Changing the interface of a minibinder for a DUF35 domain-containing protein

The starting design is a 70-residue minibinder that lays its first helix across strands and loops of its target, a DUF35 domain-containing protein from a Chloroflexota bacterium. Every structure and every effect on binding described here is computed, not measured, and reflects how a model judges the interface.

Target sequence: MHTKSTFRLKGRITPSTFSHERLFSVEGADGYTIYVIVPLKDLEERDGDLTAEVVVVGRSGEFSLVTVPGEPVETGQTVWVPEQDLIPA

Starting binder sequence: SLPESVKIHMFLRYVLFKKGFSTEEAAKKLEEKFDIVSVEVIGENIYIKYIDNGKIKDLTFDAIPSKKFQ

Here is the predicted structure of the unmutated complex.
């Protein structure tokens, strides 16, 4: 079930510790790469792009504040990402 | 290549959650593998100061296994 605030965030994956998860990465608003350990169930390919399910909780300019699934490495559970990397759920 | 913080985080997930070592044992293994300034275990949290490209950086790891399976 998708809500109006549920979006897909485009990013990249590499293997993680367990087979049911991946290390998902995306460039954040500050230009640094954000790393999140994301369950496979929250990952999906959309039109050739690898995406993770996120919830948009804020917006400022060309950036959106999103709640990421799973376990972020260096950041909190909410992160600023480029709005251009978001697509509707 | 992955940042040192990510390598440390994933190493701790492996030793704590896949291999099942205690937090104290994990801290010792961490010091053997990475360039560690200090590791402090307080309750179920591990506080790490490490050297990355000549700079001291900090990482906190939550070692509570039940939260990691949610």
């Amino acid at each position: 079930m998708h809500t109006k605030s549920t979006f897909r965030l485009k990013g990249r994956i590499t293997p993680s510790t367990f087979s049911h998860e991946r290390l998902f990465s995306v460039e954040g608003a500050d230009g640094y790469t954000i790393y999140v350990i994301v369950p496979l169930k929250d990952l999906e390919e959309r039109d050739g792009d690898l995406t993770a399910e996120v919830v948009v909780v804020g917006r400022s300019g060309e950036f959106s504040l999103v709640t990421v699934p799973g376990e972020p490495v260096e950041t909190g559970q909410t992160v600023w990402v480029p709005e251009q990397d978001l697509i509707p759920a | 290549s992955l940042p040192e913080s990510v390598k440390i985080h994933m190493f701790l997930r492996y030793v704590l959650f896949k291999k099942g070592f205690s937090t104290e044992e994990a801290a010792k293994k961490l010091e053997e593998k990475f360039d560690i300034v200090s590791v402090e275990v307080i309750g179920e949290n591990i506080y790490i100061k490490y050297i990355d490209n000549g700079k001291i950086k900090d990482l906190t790891f939550d070692a509570i296994p039940s939260k990691k399976f949610q």

At the binder's N-terminal end, L2, P3 and V6 cover a hydrophobic patch formed by target L23, Y35 and V73. Along the first helix, binder S5 hydrogen bonds to target E74, binder H9 hydrogen bonds to target E71, and binder M10 rests on target S16. Binder R13 lies against target T17 and I37 and forms salt bridges with target E21 and E71. Farther along, binder F17 and K18 meet target F18, while K68, in the binder's third helix, pairs with target E71. All changes are made in the binder, each time to the working design, meaning the best one so far.

With S5→Y, H9→L and M10→Y in place, the binder is predicted to fall far behind the starting design. The model cannot place it on the target with confidence, so only the old contacts offer clues. Leucine cannot make the hydrogen bond that H9 offers target E71, and the tyrosines may be too bulky for the spaces beside target E74 and S16. Any of the three changes could be responsible, and none is kept.

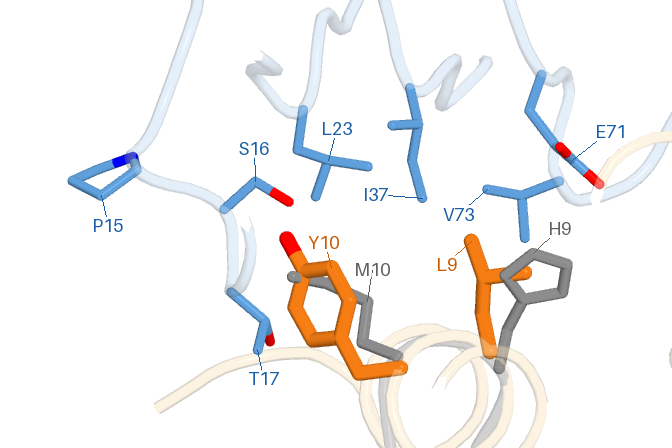
Binder changes M10→Y and H9→L near target S16, T17, E71 and V73, with old side chains in gray, new ones in orange and target residues in blue. Each close-up shows one of several predicted models, with close polar atoms joined by dashes; some don't hold up in repeat predictions, and the text doesn't count them.

Here is what R13→K does in the model: it leaves affinity about where it was. Lysine preserves the salt bridges to target E21 and E71 and lies against target T17, F18 and E71, though it no longer reaches I37. Target T17 gains a backbone hydrogen bond with binder M10 and loses its contact with binder K18. Either long, positively charged side chain seems able to serve this acidic spot. With no clear gain, the working design keeps arginine.

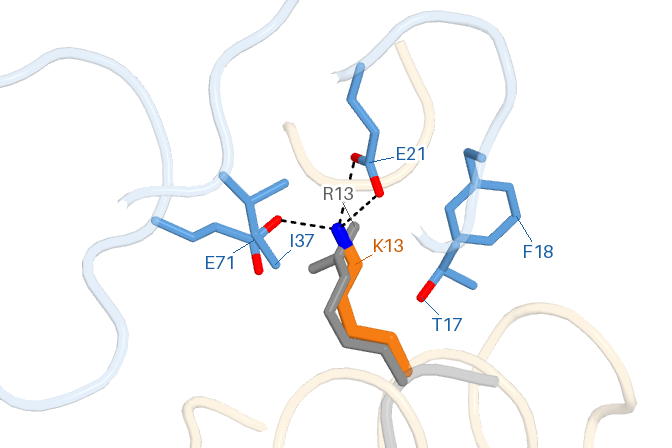
Binder change R13→K among target T17, F18, E21, I37 and E71.

For H9→D, R13→A and L59→D, the model reports severely impaired binding, and no reliable bound arrangement emerges. Alanine removes the charge that pairs with target E21 and E71, and aspartate at binder position 9 would put a negative charge beside E71, where repulsion is likely. Binder L59, in the third strand, only grazes target V73, but a charge there might disturb the binder's own fold. These effects cannot be separated, and the design is set aside.

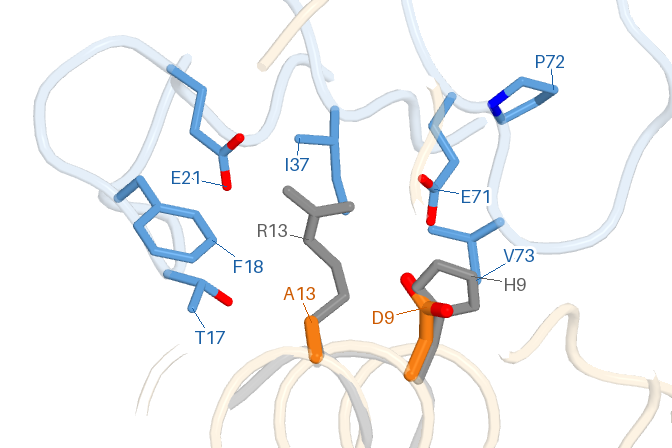
Binder changes H9→D and R13→A, with the variant overlaid on the earlier design's pose, near target T17, E21, E71 and V73.

Carrying S5→K, the binder is expected to outbind the working design. Lysine gives up serine's hydrogen bond to target E74 but still lies against that residue. The binder's third strand now joins in, with L59 touching target E74 and T60 making a backbone hydrogen bond to it. The gain may come from these added contacts, or from having a positive charge near the glutamate. This becomes the working design.

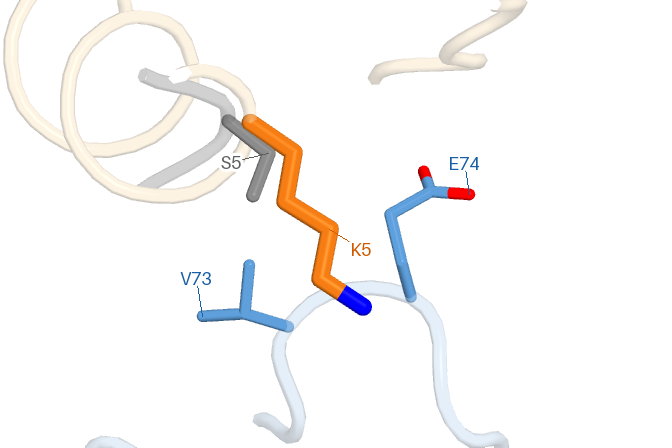
Binder change S5→K beside target V73 and E74.

The effect of L2→I and T60→G is to lower predicted affinity. Binder L2 sits against target L23 and Y35, whereas isoleucine, which branches closer to the backbone, only brushes Y35. Glycine at binder position 60 does not maintain the backbone hydrogen bond to target E74, and binder L59 loses its contact there too, perhaps because glycine loosens the strand. Both sites give something up, so neither takes the blame alone. The working design stays as it is.

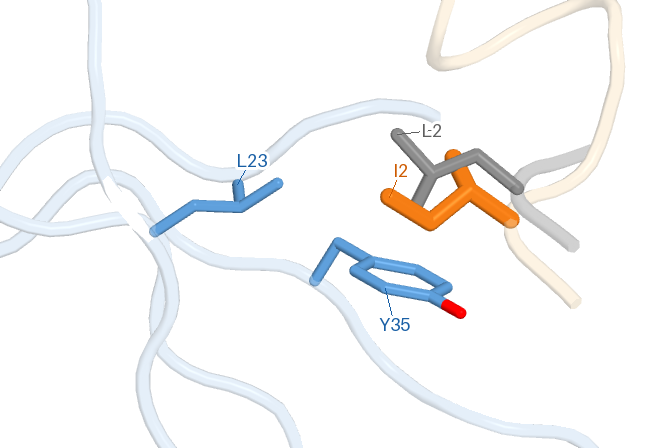
Binder change L2→I next to target L23 and Y35.

The model's result for R13→M is greatly weakened binding, with no dependable placement on the target. In the working design, the arginine hydrogen bonds to target T17, touches I37 and pairs with E21 and E71. Methionine is long and flexible but uncharged. Since lysine is tolerated here, the missing positive charge is the likeliest cause, and R13 stays.

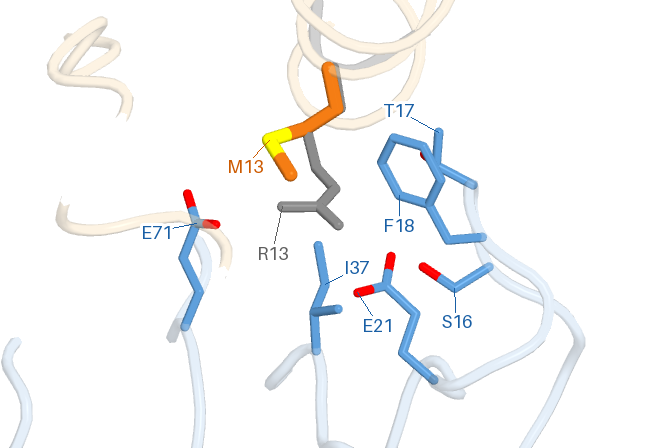
Binder change R13→M among target T17, F18, E21, I37 and E71.

With D58→K, the binder appears in the model to roughly match the working design. This third-strand position makes only glancing contact with target E74, as either aspartate or lysine. Reversing a charge near an acidic target residue might sound useful, but this side chain is probably too peripheral to matter. The change is not carried forward.

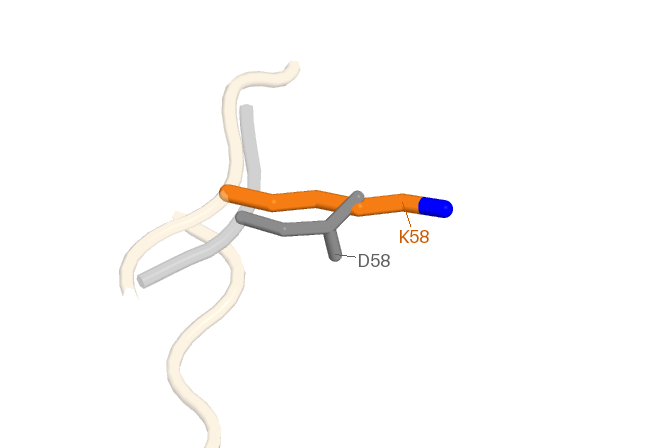
Binder change D58→K, with no target residue near enough to be drawn.

What P3→K does is reduce the computed affinity. Proline rests against target Y35, while lysine leaves that ring and forms a salt bridge with target E74. At the same time, binder L59 and T60 lose their contacts with E74. The new salt bridge apparently fails to repay what is lost, which shows why a change must be judged across the whole interface. The working design retains P3.

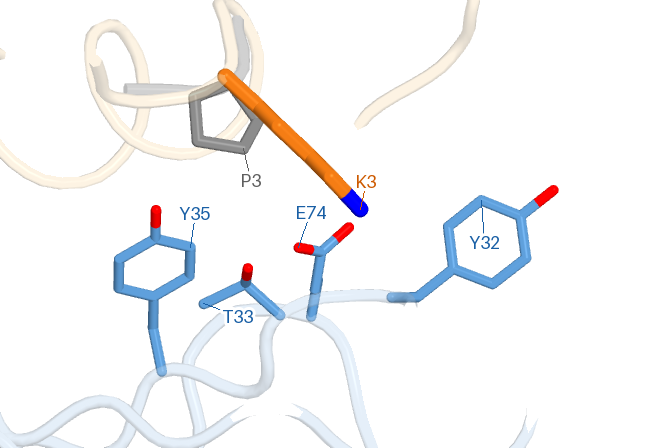
Binder change P3→K with target Y32, T33, Y35 and E74.

For Y14→L, P65→R and F69→Y, the prediction is improved binding. Binder position 14 just skims target T17 before and after, and most of the difference appears around the third helix. R65 comes lightly up to target E71, P72 and T75, where proline had no lasting contact. Y69 settles against target G70 and E71, where phenylalanine only grazed target F18 and H20.

Their neighbours also engage. Binder S66 hydrogen bonds to target E71, and binder Q70 meets target F18 and makes a backbone hydrogen bond with H20, although binder T60 loses its bond to target E74. Replacing proline may let the helix sit differently, but no single change can be credited. All three enter the working design.

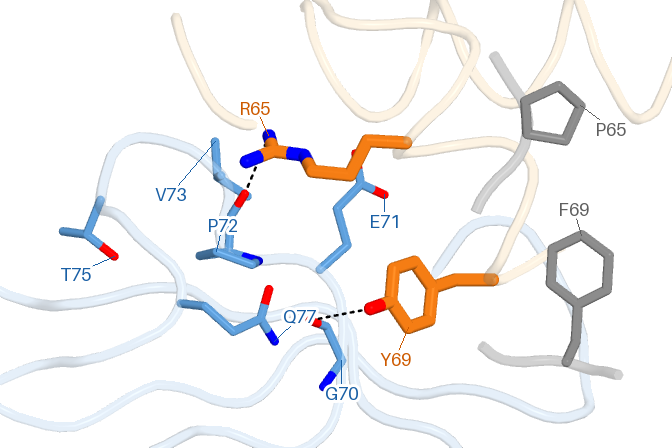
Binder changes F69→Y and P65→R, with the old binder overlaid on the new pose, near target G70, E71, P72 and T75.

Once K5→R is made, the binder is predicted to outperform the working design. By this stage the lysine has a salt bridge with target E74, and arginine lies against that residue without one. Elsewhere, binder R13 gains a hydrogen bond to target T17. These contacts do not clearly explain the improvement, but R5 is carried forward.

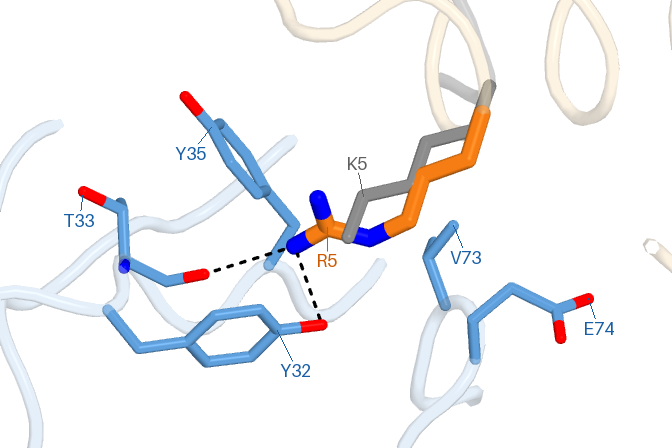
Binder change K5→R near target Y35, V73 and E74.

Here is the modelled effect of R13→I: affinity drops steeply. The binder no longer has a convincing position on the target. Short, branched and nonpolar, isoleucine can replace neither arginine's hydrogen bond to target T17 nor its salt bridges with target E21 and E71. As with methionine, hydrophobic contact seems a poor substitute for charge at this site, and the change is dropped.

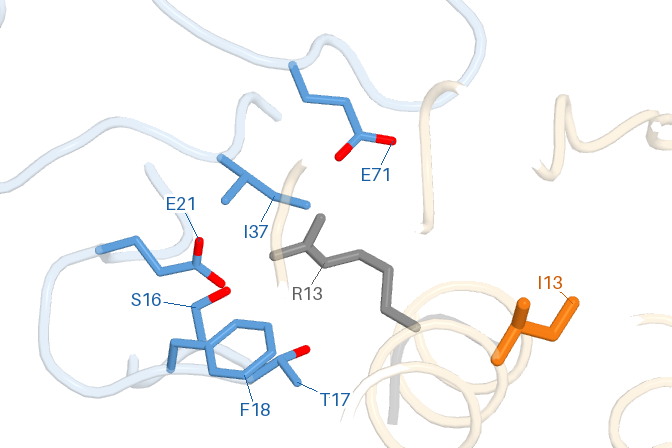
Binder change R13→I, with the variant overlaid on the earlier design's pose, among target T17, E21, I37 and E71.

The calculation for K18→G gives essentially unaltered binding. Lysine lies against target T17 and F18 and hydrogen bonds to the T17 backbone, while glycine hardly reaches F18. Binder V6 and M10 pick up target L23, and M10 gains a backbone hydrogen bond to target T17. In exchange, M10 leaves target I37 and binder R13 loses its bond to T17. Gains and losses plausibly cancel, and the working design is unchanged.

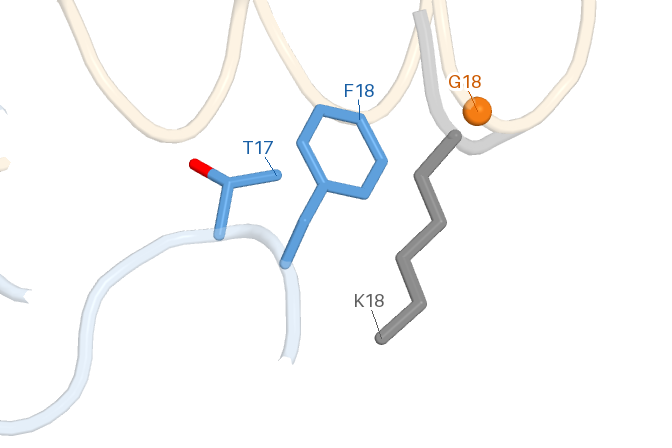
Binder change K18→G beside target T17 and F18.

With R5→S and Y69→L together, the binder is expected to bind better than the working design. Serine, the starting residue at position 5, restores the hydrogen bond to target E74. Leucine gives up tyrosine's hydrogen bond to target Q77 and nestles against target I37, P39 and G70, a largely nonpolar surface that suits it.

The first helix adjusts too. Binder V6 gains target L23, binder H9 gains contact with target E71, and binder M10 trades target I37 for a backbone hydrogen bond to T17. Binder L2 leaves target Y35, and binder R13 loses its hydrogen bond to target T17. Leucine's fit is an appealing explanation, but neither change is tested alone. Both join the working design.

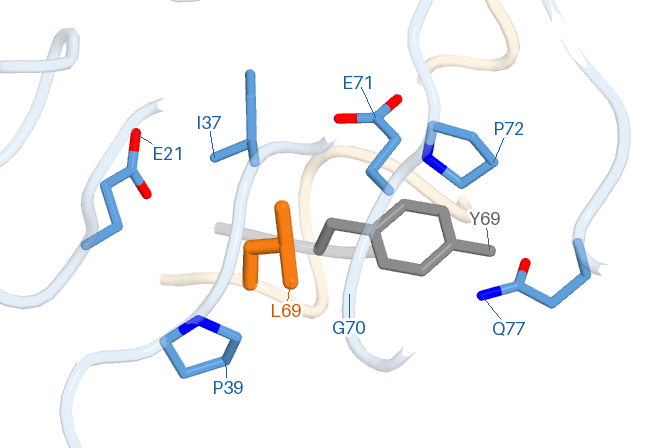
Binder change Y69→L near target I37, P39, G70, E71 and Q77.

Making K18→L and L69→R sharply lowers predicted affinity. Leucine at binder position 18 touches target F18, as lysine does. Arginine at position 69 leaves target I37 and P39, lying instead along target G70 and E71 and hydrogen bonding to the G70 backbone. Binder L2 regains target Y35 and binder R13 regains target I37, evidently without making up the difference. The lost hydrophobic contact at position 69 is the more visible suspect, though position 18 may contribute. Neither change is kept.

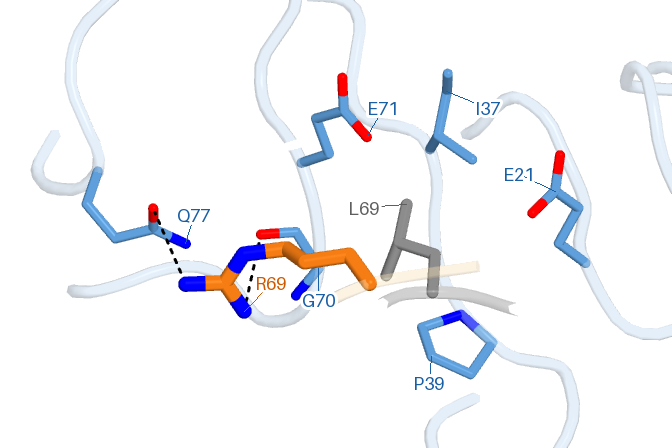
Binder change L69→R near target I37, P39, G70 and E71.

For K18→G, now made in the current working design, the model returns stronger binding. Glycine again gives up most of the contact with target F18, but this time binder R65 settles against target E71 and hydrogen bonds to the backbone of target P72. Removing the side chain may allow a small shift that favors the third helix, although the link is indirect. A change that is neutral in one sequence can thus help in another, and G18 is adopted.

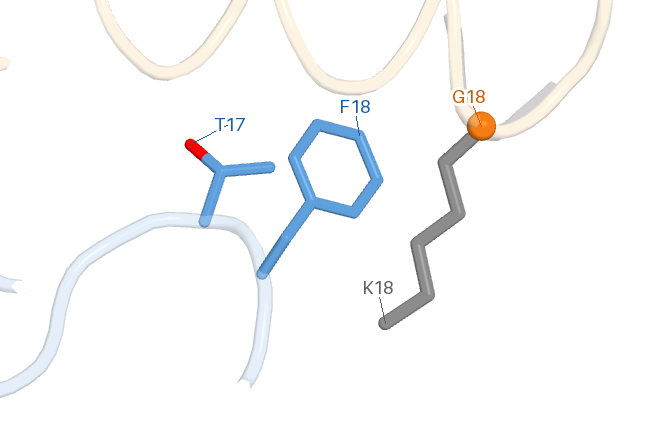
Binder change K18→G shown with target T17 and F18.

With R13→F and Q70→L in place, the binder is predicted to trail the working design by a wide margin, and its position on the target becomes uncertain. Both original residues touch target F18, and R13 also pairs with target E21 and E71. Phenylalanine cannot form those salt bridges, which fits the other uncharged replacements at this position, though a cost from Q70→L cannot be excluded. Both changes are discarded.

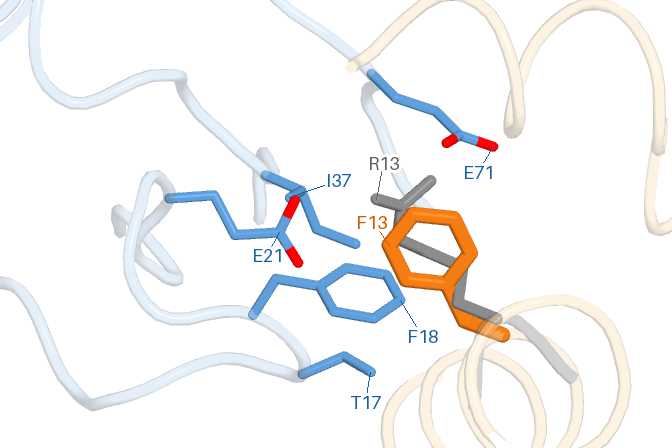
Binder change R13→F among target T17, F18, E21, I37 and E71.

The best design overall differs from the start by Y14→L, K18→G, P65→R and F69→L, with position 5 back at serine. It is predicted to bind far better than the starting design, and its interface is modelled with confidence.

Final binder sequence: SLPESVKIHMFLRLVLFGKGFSTEEAAKKLEEKFDIVSVEVIGENIYIKYIDNGKIKDLTFDAIRSKKLQ

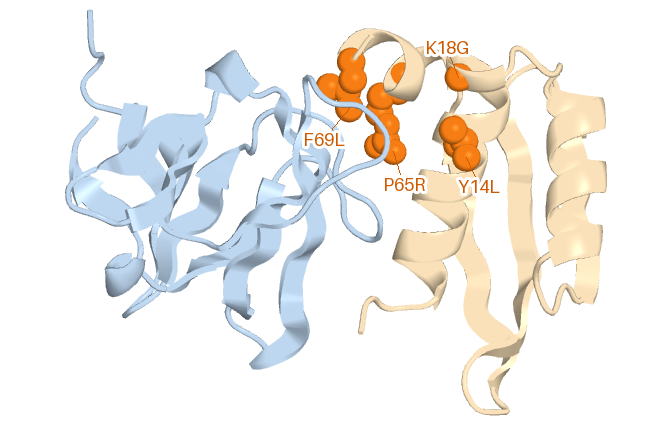
The whole final complex, with the target in pale blue, the binder in pale orange and the side chains that differ from the start as orange spheres.

Above all, the predictions favor a long, positively charged side chain at binder position 13, facing target E21 and E71. Arginine and lysine both serve, while every design with an uncharged residue there fares far worse. The target's acidic loop also attracts polar partners: binder H9, R65 and S66 at E71, and binder position 5 at E74. Serine fills position 5 in the final design, though lysine and then arginine each improve predicted binding earlier on.

Around this charged centre, the predictions favor nonpolar contact. Binder L2, P3 and V6 cover target L23, Y35 and V73, binder F17 meets target F18, and binder L69 sits on target I37 and P39. Position 18 can do without a side chain, and reversing the charge at position 58 brings no clear benefit. Lysine at position 3 is best avoided. So, on the less certain evidence of combined changes, are arginine at position 69, the loss of histidine at position 9, and substitutions that pull position 2 or the third strand away from the target.